Interviewer: What is the target, and where does the binder sit on it?

Designer: It is a small nuclear ribonucleoprotein (SnRNP)-like protein from Runella, or possibly one domain of it. A helical minibinder of 78 residues lies against its strands and neighboring loops. Every structure and every effect on binding here comes from a computational prediction, not a measurement.

Interviewer: The target sequence is: MSKRLVKISLNDLPAHANELIGKTVNVVLKSNQTFYGQCERIENAFFVLRDFRKHAHQLAFTQIESVIYDKSATF

The starting binder, our first lead, is: MSIDEIYDFVNDIISRLMLRMEDYREEIVKLEKKAYRILEKKEGLTEEDAIRVLREVFAEYSEELDEAIAEVEAELAS

This is the structural model for those sequences.
């Protein structure tokens, strides 16, 4: 079990929306593709993640399996 | 493959490294930035080019990170 990483399943995302804004996260898609970046906002149908190149990714909830954040991160 | 698709490929690798190598997370961020600066200068970039740059940058810092990149490559190729 990881001491730093907190995994949030898709079903739990709405309950965590406010605490995720501004945090750096990994997003795991059902396709097995993953993304790393900052949670910019969570909309009704998609998660907006901004990567470190400043490119925004609109990740539909239907594509997302889970979101993982590092509770120890300062970055 | 477009440059944006190459950068998404790199981001996926970095994301997987961040999840595997918790003790190296801060270093991975620094090394990712260095790698992007190198990749920005290249034209006609391919996935093979991107992997080569990542391995060169990370291997110079740590053999453990280089080995982790090889493992991630195998996952993505499967």
């Amino acid at each position: 079990m990881s001491k730093r990483l907190v995994k949030i399943s898709l079903n739990d995302l709405p309950a965590h929306a406010n605490e995720l804004i501004g945090k750096t996260v990994n997003v795991v898609l059902k396709s097995n593709q993953t993304f790393y970046g900052q949670c910019e906002r969570i909309e009704n149908a998609f998660f907006v993640l901004r990567d470190f190149r400043k490119h925004a990714h609109q990740l539909a909830f239907t594509q997302i399996e889970s979101v993982i954040y590092d509770k120890s991160a300062t970055f | 493959m477009s440059i944006d698709e190459i950068y998404d490929f790199v981001n996926d690798i970095i994301s997987r490294l961040m999840l595997r190598m918790e003790d190296y997370r801060e270093e991975i961020v620094k090394l990712e930035k260095k790698a992007y600066r190198i990749l920005e200068k290249k034209e006609g970039l391919t996935e093979e080019d991107a992997i080569r740059v990542l391995r060169e940058v990370f291997a110079e810092y740590s053999e453990e990170l280089d080995e982790a990149i090889a493992e991630v490559e195998a996952e993505l190729a499967s």

The first design is Y7F/M18D/E22F. Binder Tyr7 rests on target Arg53, binder Met18 on target Tyr36 and Phe75, and binder Glu22 meets target Ser2, Arg4 and Leu5. What happens?

Designer: Predicted affinity is far lower. Phe7 keeps its contact, Asp18 hydrogen-bonds to target Tyr36 but leaves Phe75, and Phe22 loses the hydrogen bonds to Ser2 and Arg4. A charge beside aromatic rings may be costly, but the swaps cannot be judged separately.

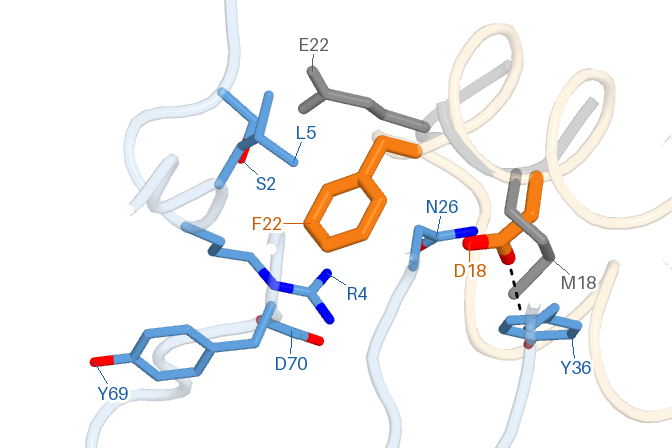
E22F and M18D near target Arg4, Leu5 and Tyr36, with old side chains gray, new ones orange and target residues blue. Dashes in these pictures mark polar contacts in a single prediction; the text goes by what most predictions agree on, which may be fewer bonds.

Interviewer: What about E22S? Glu22, in a binder loop, hydrogen-bonds to target Ser2 and Arg4 and lies against Arg4 and Leu5.

Designer: Computed binding goes down. Serine keeps Ser2 and Leu5 but loses Arg4, and binder Glu26 also loses its salt bridge to that arginine. Serine is probably too short to cover this stretch well.

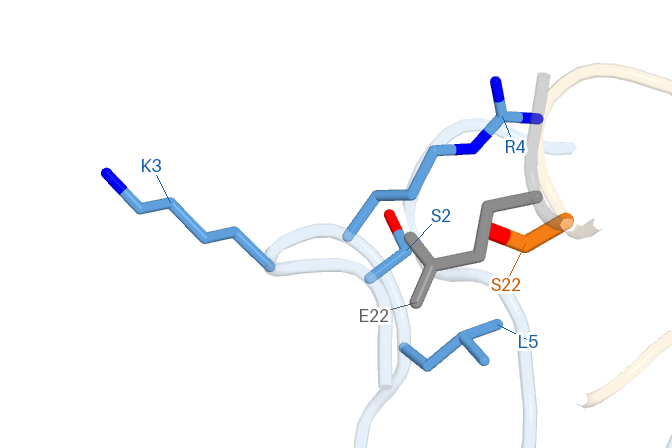
E22S beside target Ser2, Lys3, Arg4 and Leu5.

Interviewer: Arg25, in the binder's second helix, touches target Leu5 and forms a salt bridge with Asp70, though it sits near the like charge of Arg4. How does R25M fare?

Designer: It is strongly disfavored by the calculation. Methionine still touches Leu5 and Asp70 and removes the repulsion, but the salt bridge goes, as do some first-helix contacts. Packing alone seems a poor substitute for arginine's polar tip.

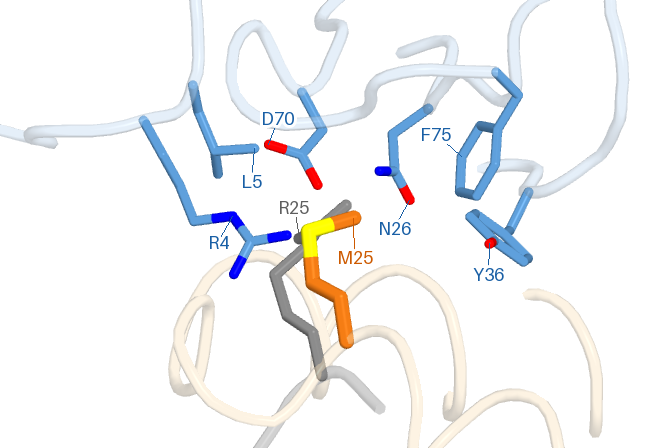
R25M among target Arg4, Leu5, Asn26 and Asp70.

Interviewer: Next is S15T/R16Y/M18E, in the first helix. Ser15 hydrogen-bonds to target Asn26, Thr34 and the Phe35 backbone, Arg16 to the Asn32 backbone, and Met18 lies on target Tyr36 and Phe75.

Designer: This is predicted to impair binding severely, and the binder has no reliable placement. Threonine's extra methyl could crowd the serine's snug site, though either other swap could be responsible.

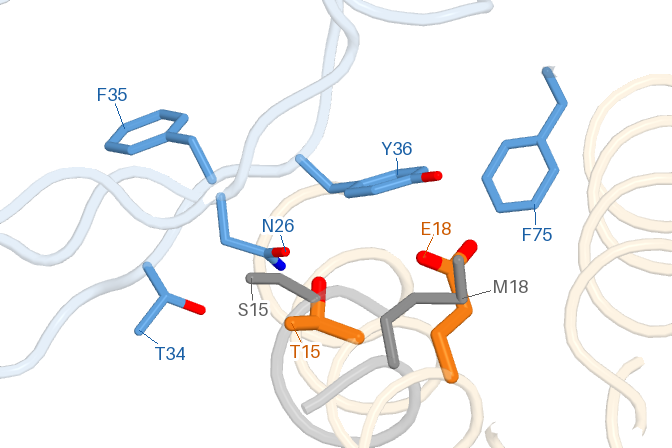
S15T and M18E overlaid on the earlier pose, with target Asn26, Thr34, Phe35 and Tyr36.

Interviewer: And M18Q/L19M/E32R? Besides Met18's aromatic contacts, binder Leu19 touches target Asn26 and Ile68, while binder Glu32 only grazes target Phe52.

Designer: Computed binding goes down sharply. The binder shifts: Gln18 loses Phe75, Met19 loses Ile68, and Arg32 lands on target Tyr36. Binder Asp12 also loses bonds to target Thr34, so the combination may pull the helix off the strand.

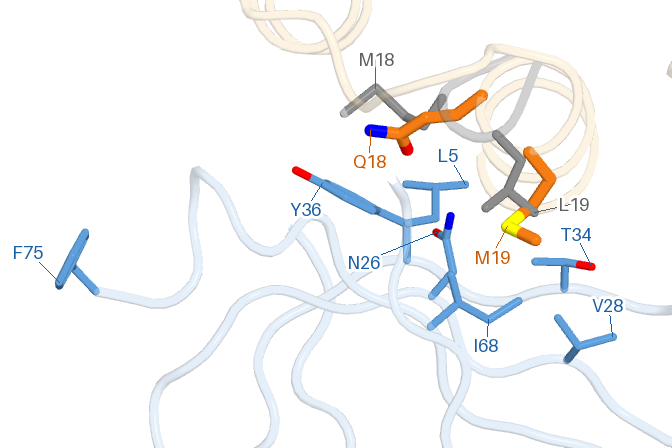
L19M and M18Q with target Asn26, Tyr36, Ile68 and Phe75.

Interviewer: What does R16L do? Binder Arg16 bonds to the backbone of target Asn32 and leans on Thr34.

Designer: Predicted affinity is much lower, with no dependable pose. A leucine side chain cannot donate a hydrogen bond, which suggests that the link to Asn32 matters.

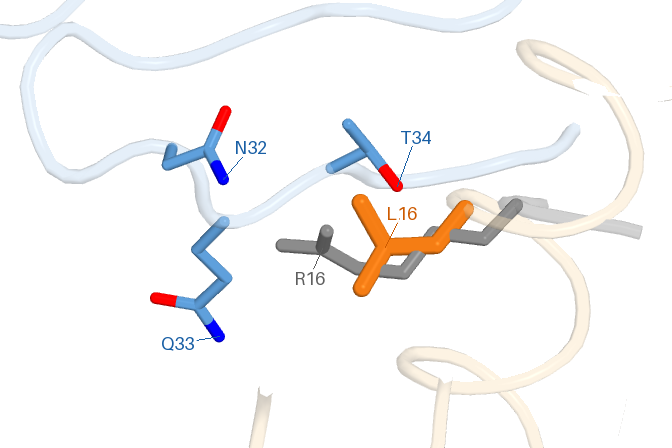
R16L next to target Asn32, Gln33 and Thr34.

Interviewer: E22M replaces the loop glutamate that meets target Ser2, Arg4 and Leu5. What is the result?

Designer: Computed binding is about unchanged, so the starting binder remains the current lead. Met22 keeps only Leu5, and binder Arg25 loses its salt bridge, while the binder's own Tyr36 gains contact with target Phe52. The gain may offset the losses.

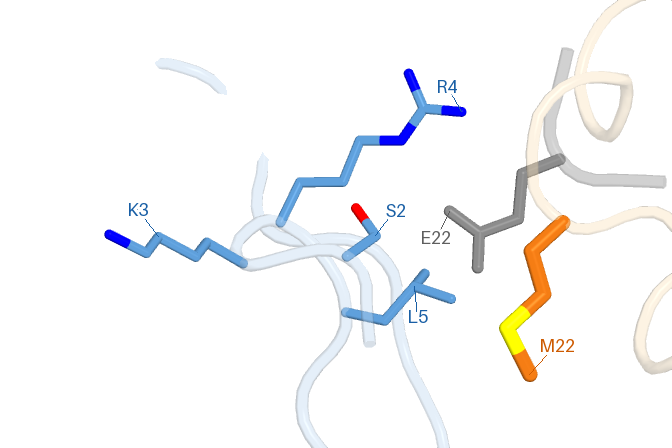
E22M alongside target Ser2, Arg4 and Leu5.

Interviewer: How about E32M, in the second helix, where the glutamate just brushes target Phe52?

Designer: It is computed to be highly unfavorable, and no trustworthy pose emerges. That faint contact does not explain so large an effect.

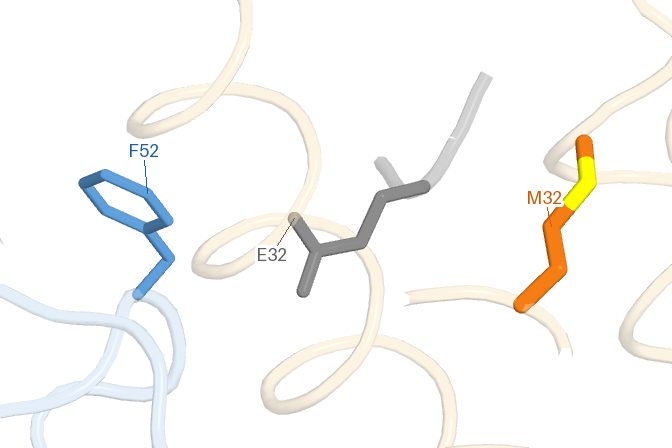
E32M superimposed on the earlier pose, near target Phe52.

Interviewer: E22K reverses the charge of the glutamate facing target Ser2, Arg4 and Leu5. What follows?

Designer: Predicted affinity is higher, and this becomes the current lead. Lys22 touches only Leu5. Elsewhere, binder Asn11 gains target Phe35 and binder Tyr36 gains target Phe52, while binder Asp12 and Ser15 shed some contacts. The benefit may come from how the whole binder settles, since lysine makes no new charge pair.

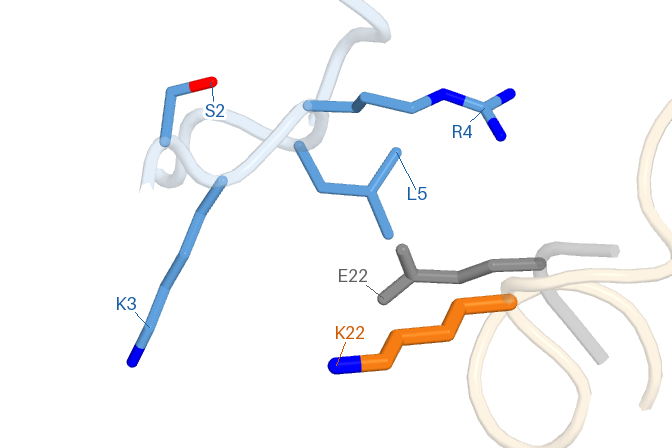
E22K with target Ser2, Lys3, Arg4 and Leu5.

Interviewer: In that lead, binder Lys33 rests against target Phe52. What does K33E do?

Designer: The calculation disfavors it. Glu33 has no lasting target contact, although binder Asp12 and Ser15 recover theirs. In this setting, lysine's long, positive side chain probably suits the aromatic ring better.

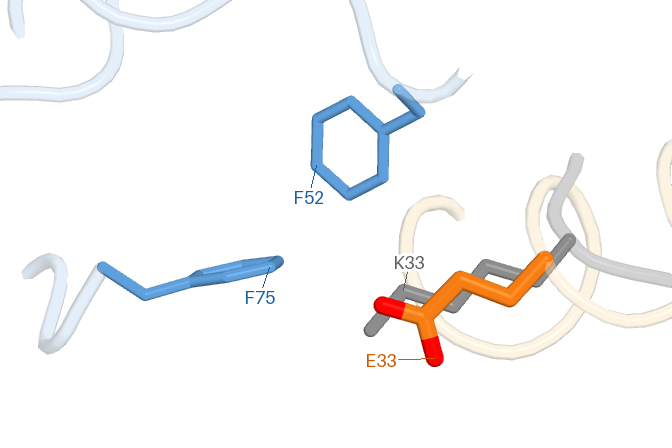
K33E near target Phe52 and Phe75.

Interviewer: Now take D12N/K22E/A59S. Binder Asp12 touches target Gln33 and hydrogen-bonds to Thr34, binder Lys22 touches target Leu5, and Ala59, in a binder loop, has no steady partner.

Designer: Computed binding goes down. Asn12 bonds to Gln33 and the Thr34 backbone but loses the other Thr34 bonds. Glu22 touches only Leu5, and Ser59 stays unengaged. The thinner Thr34 network is a plausible cause, though this design does not isolate it.

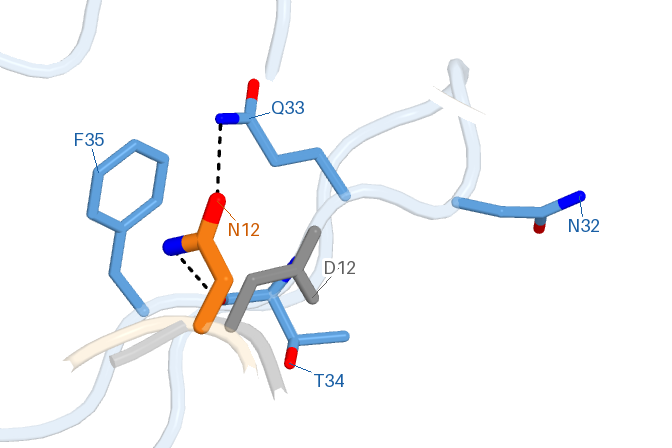
D12N facing target Asn32, Gln33, Thr34 and Phe35.

Interviewer: And D12N alone, changing just the aspartate on target Gln33 and Thr34?

Designer: It is predicted to impair binding. Asparagine makes the same trade, and binder Leu19 loses target Ile68. Aspartate accepts hydrogen bonds through both side-chain oxygens, which may suit Thr34 better than an amide does.

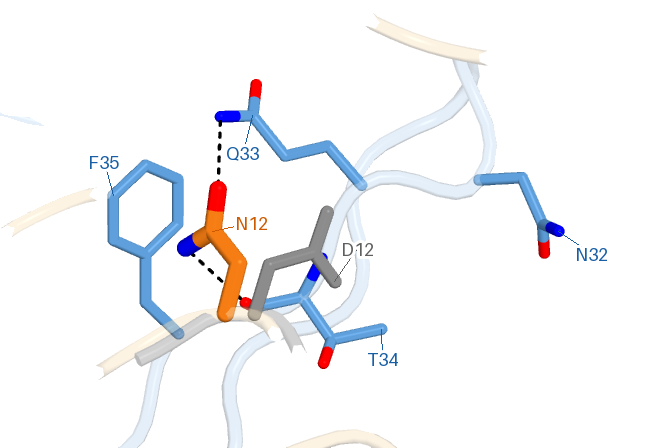
The single swap D12N beside target Gln33 and Thr34.

Interviewer: What of D4E/D12T/S15Y? Binder Asp4 forms a salt bridge with target Arg53, while Asp12 bonds to target Thr34, and Ser15 to target Asn26, Thr34 and Phe35.

Designer: Predicted affinity is far lower, and the binder cannot be placed with confidence. Tyrosine is probably too bulky for the serine's site, but the other swaps may contribute.

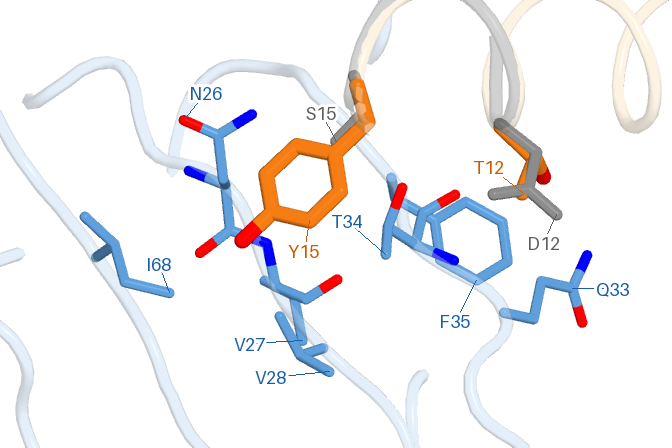
S15Y and D12T laid over the earlier pose, with target Asn26, Gln33, Thr34 and Phe35.

Interviewer: Then N11M/S15Q/E32M. Binder Asn11 touches target Phe35 and bonds to the target's Tyr36 backbone, Ser15 has those same strand bonds, and Glu32 now rests on target Phe52.

Designer: The set is strongly disfavored by the calculation, again without a reliable pose. Replacing short polar residues may break the bonds to the target backbone. However, E32M alone is very unfavorable in the starting binder and might suffice here.

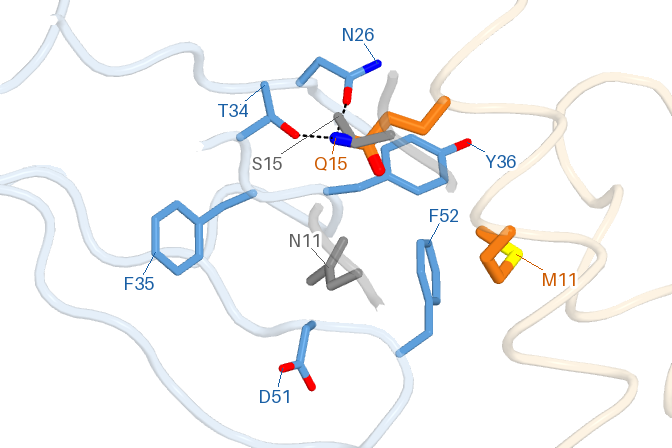
S15Q and N11M against target Asn26, Thr34, Phe35 and Tyr36.

Interviewer: E47R lies in the binder's third helix, where Glu47 has no persistent target contact. What is predicted?

Designer: Computed binding goes down steeply, leaving no convincing pose. Interface contacts do not account for this. The reversed charge might disturb the binder's own fold or its overall attraction to the target.

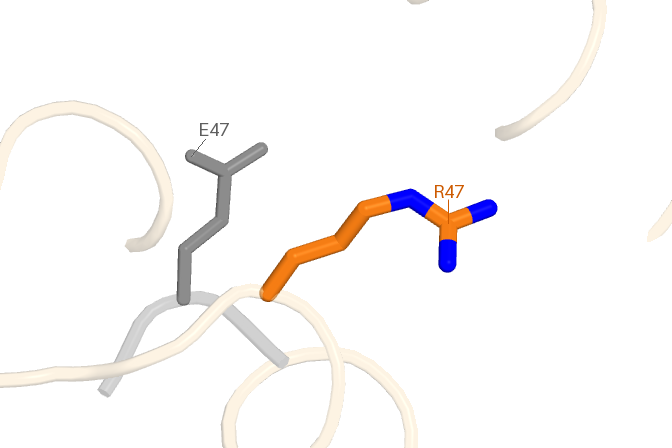
E47R placed on the earlier pose, with no target residue near enough to draw.

Interviewer: How does M18A/K22E/K33E fare? In the current lead, Met18 touches target Tyr36, Lys22 target Leu5, and Lys33 target Phe52.

Designer: It is predicted to improve binding and becomes the current lead. Ala18 still touches target Tyr36, Glu22 regains its bonds to Ser2 and Arg4, and Glu33 hardly reaches Phe52. Binder Asp12 and Ser15 recover strand contacts, while binder Asp4 loses its salt bridge. A smaller residue at 18 may let the helices sit closer, but alanine is never tried alone. Notice that K33E, unfavorable by itself, can belong to a favorable combination.

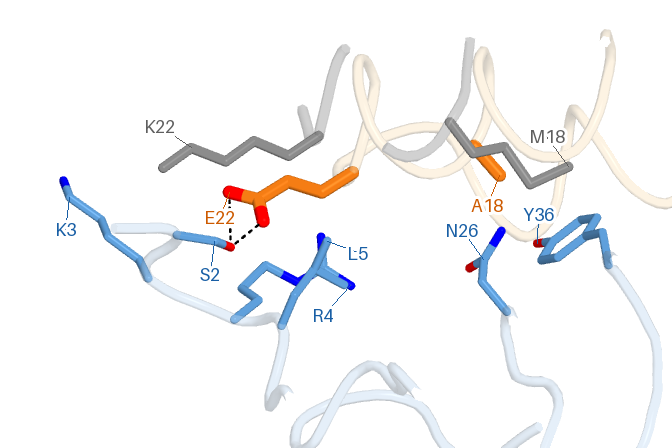
K22E and M18A with target Ser2, Arg4, Leu5, Asn26 and Tyr36.

Interviewer: Which design is best overall?

Designer: That one, with predicted affinity far higher than at the start. Position 22 is back to glutamate, so the net change is M18A/K33E.

Its sequence is: MSIDEIYDFVNDIISRLALRMEDYREEIVKLEEKAYRILEKKEGLTEEDAIRVLREVFAEYSEELDEAIAEVEAELAS

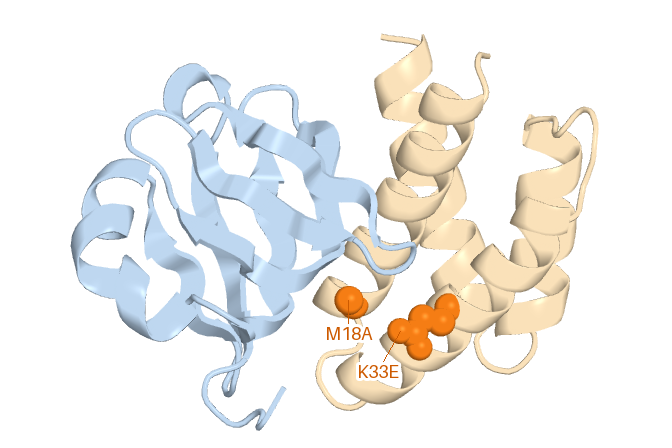
The whole final complex, with the target pale blue, the binder pale orange and side chains that differ from the start as orange spheres.

Interviewer: So what does this target want from a binder?

Designer: The predictions favor a first helix that hydrogen-bonds along the target from Asn32 to Tyr36. Single swaps support aspartate at binder position 12 for Thr34 and arginine at 16 for the Asn32 backbone. Binder Asn11 and the small Ser15 complete that network, and Leu19 covers target Ile68, although these three change only in combinations. Alanine is enough at 18 to touch target Tyr36.

At binder position 22, long, flexible glutamate, methionine or lysine is favored over serine, and all reach target Leu5. Arginine is favored at 25, where it finally hydrogen-bonds to target Asn26 and Tyr36. Binder Val29, Glu32 and Tyr36 gather around target Phe52.

The predictions argue against hydrophobic replacements like those tried at binder positions 16, 25 and 32, against arginine at 47 and, less certainly, against anything larger than serine at 15 or a polar side chain at 18.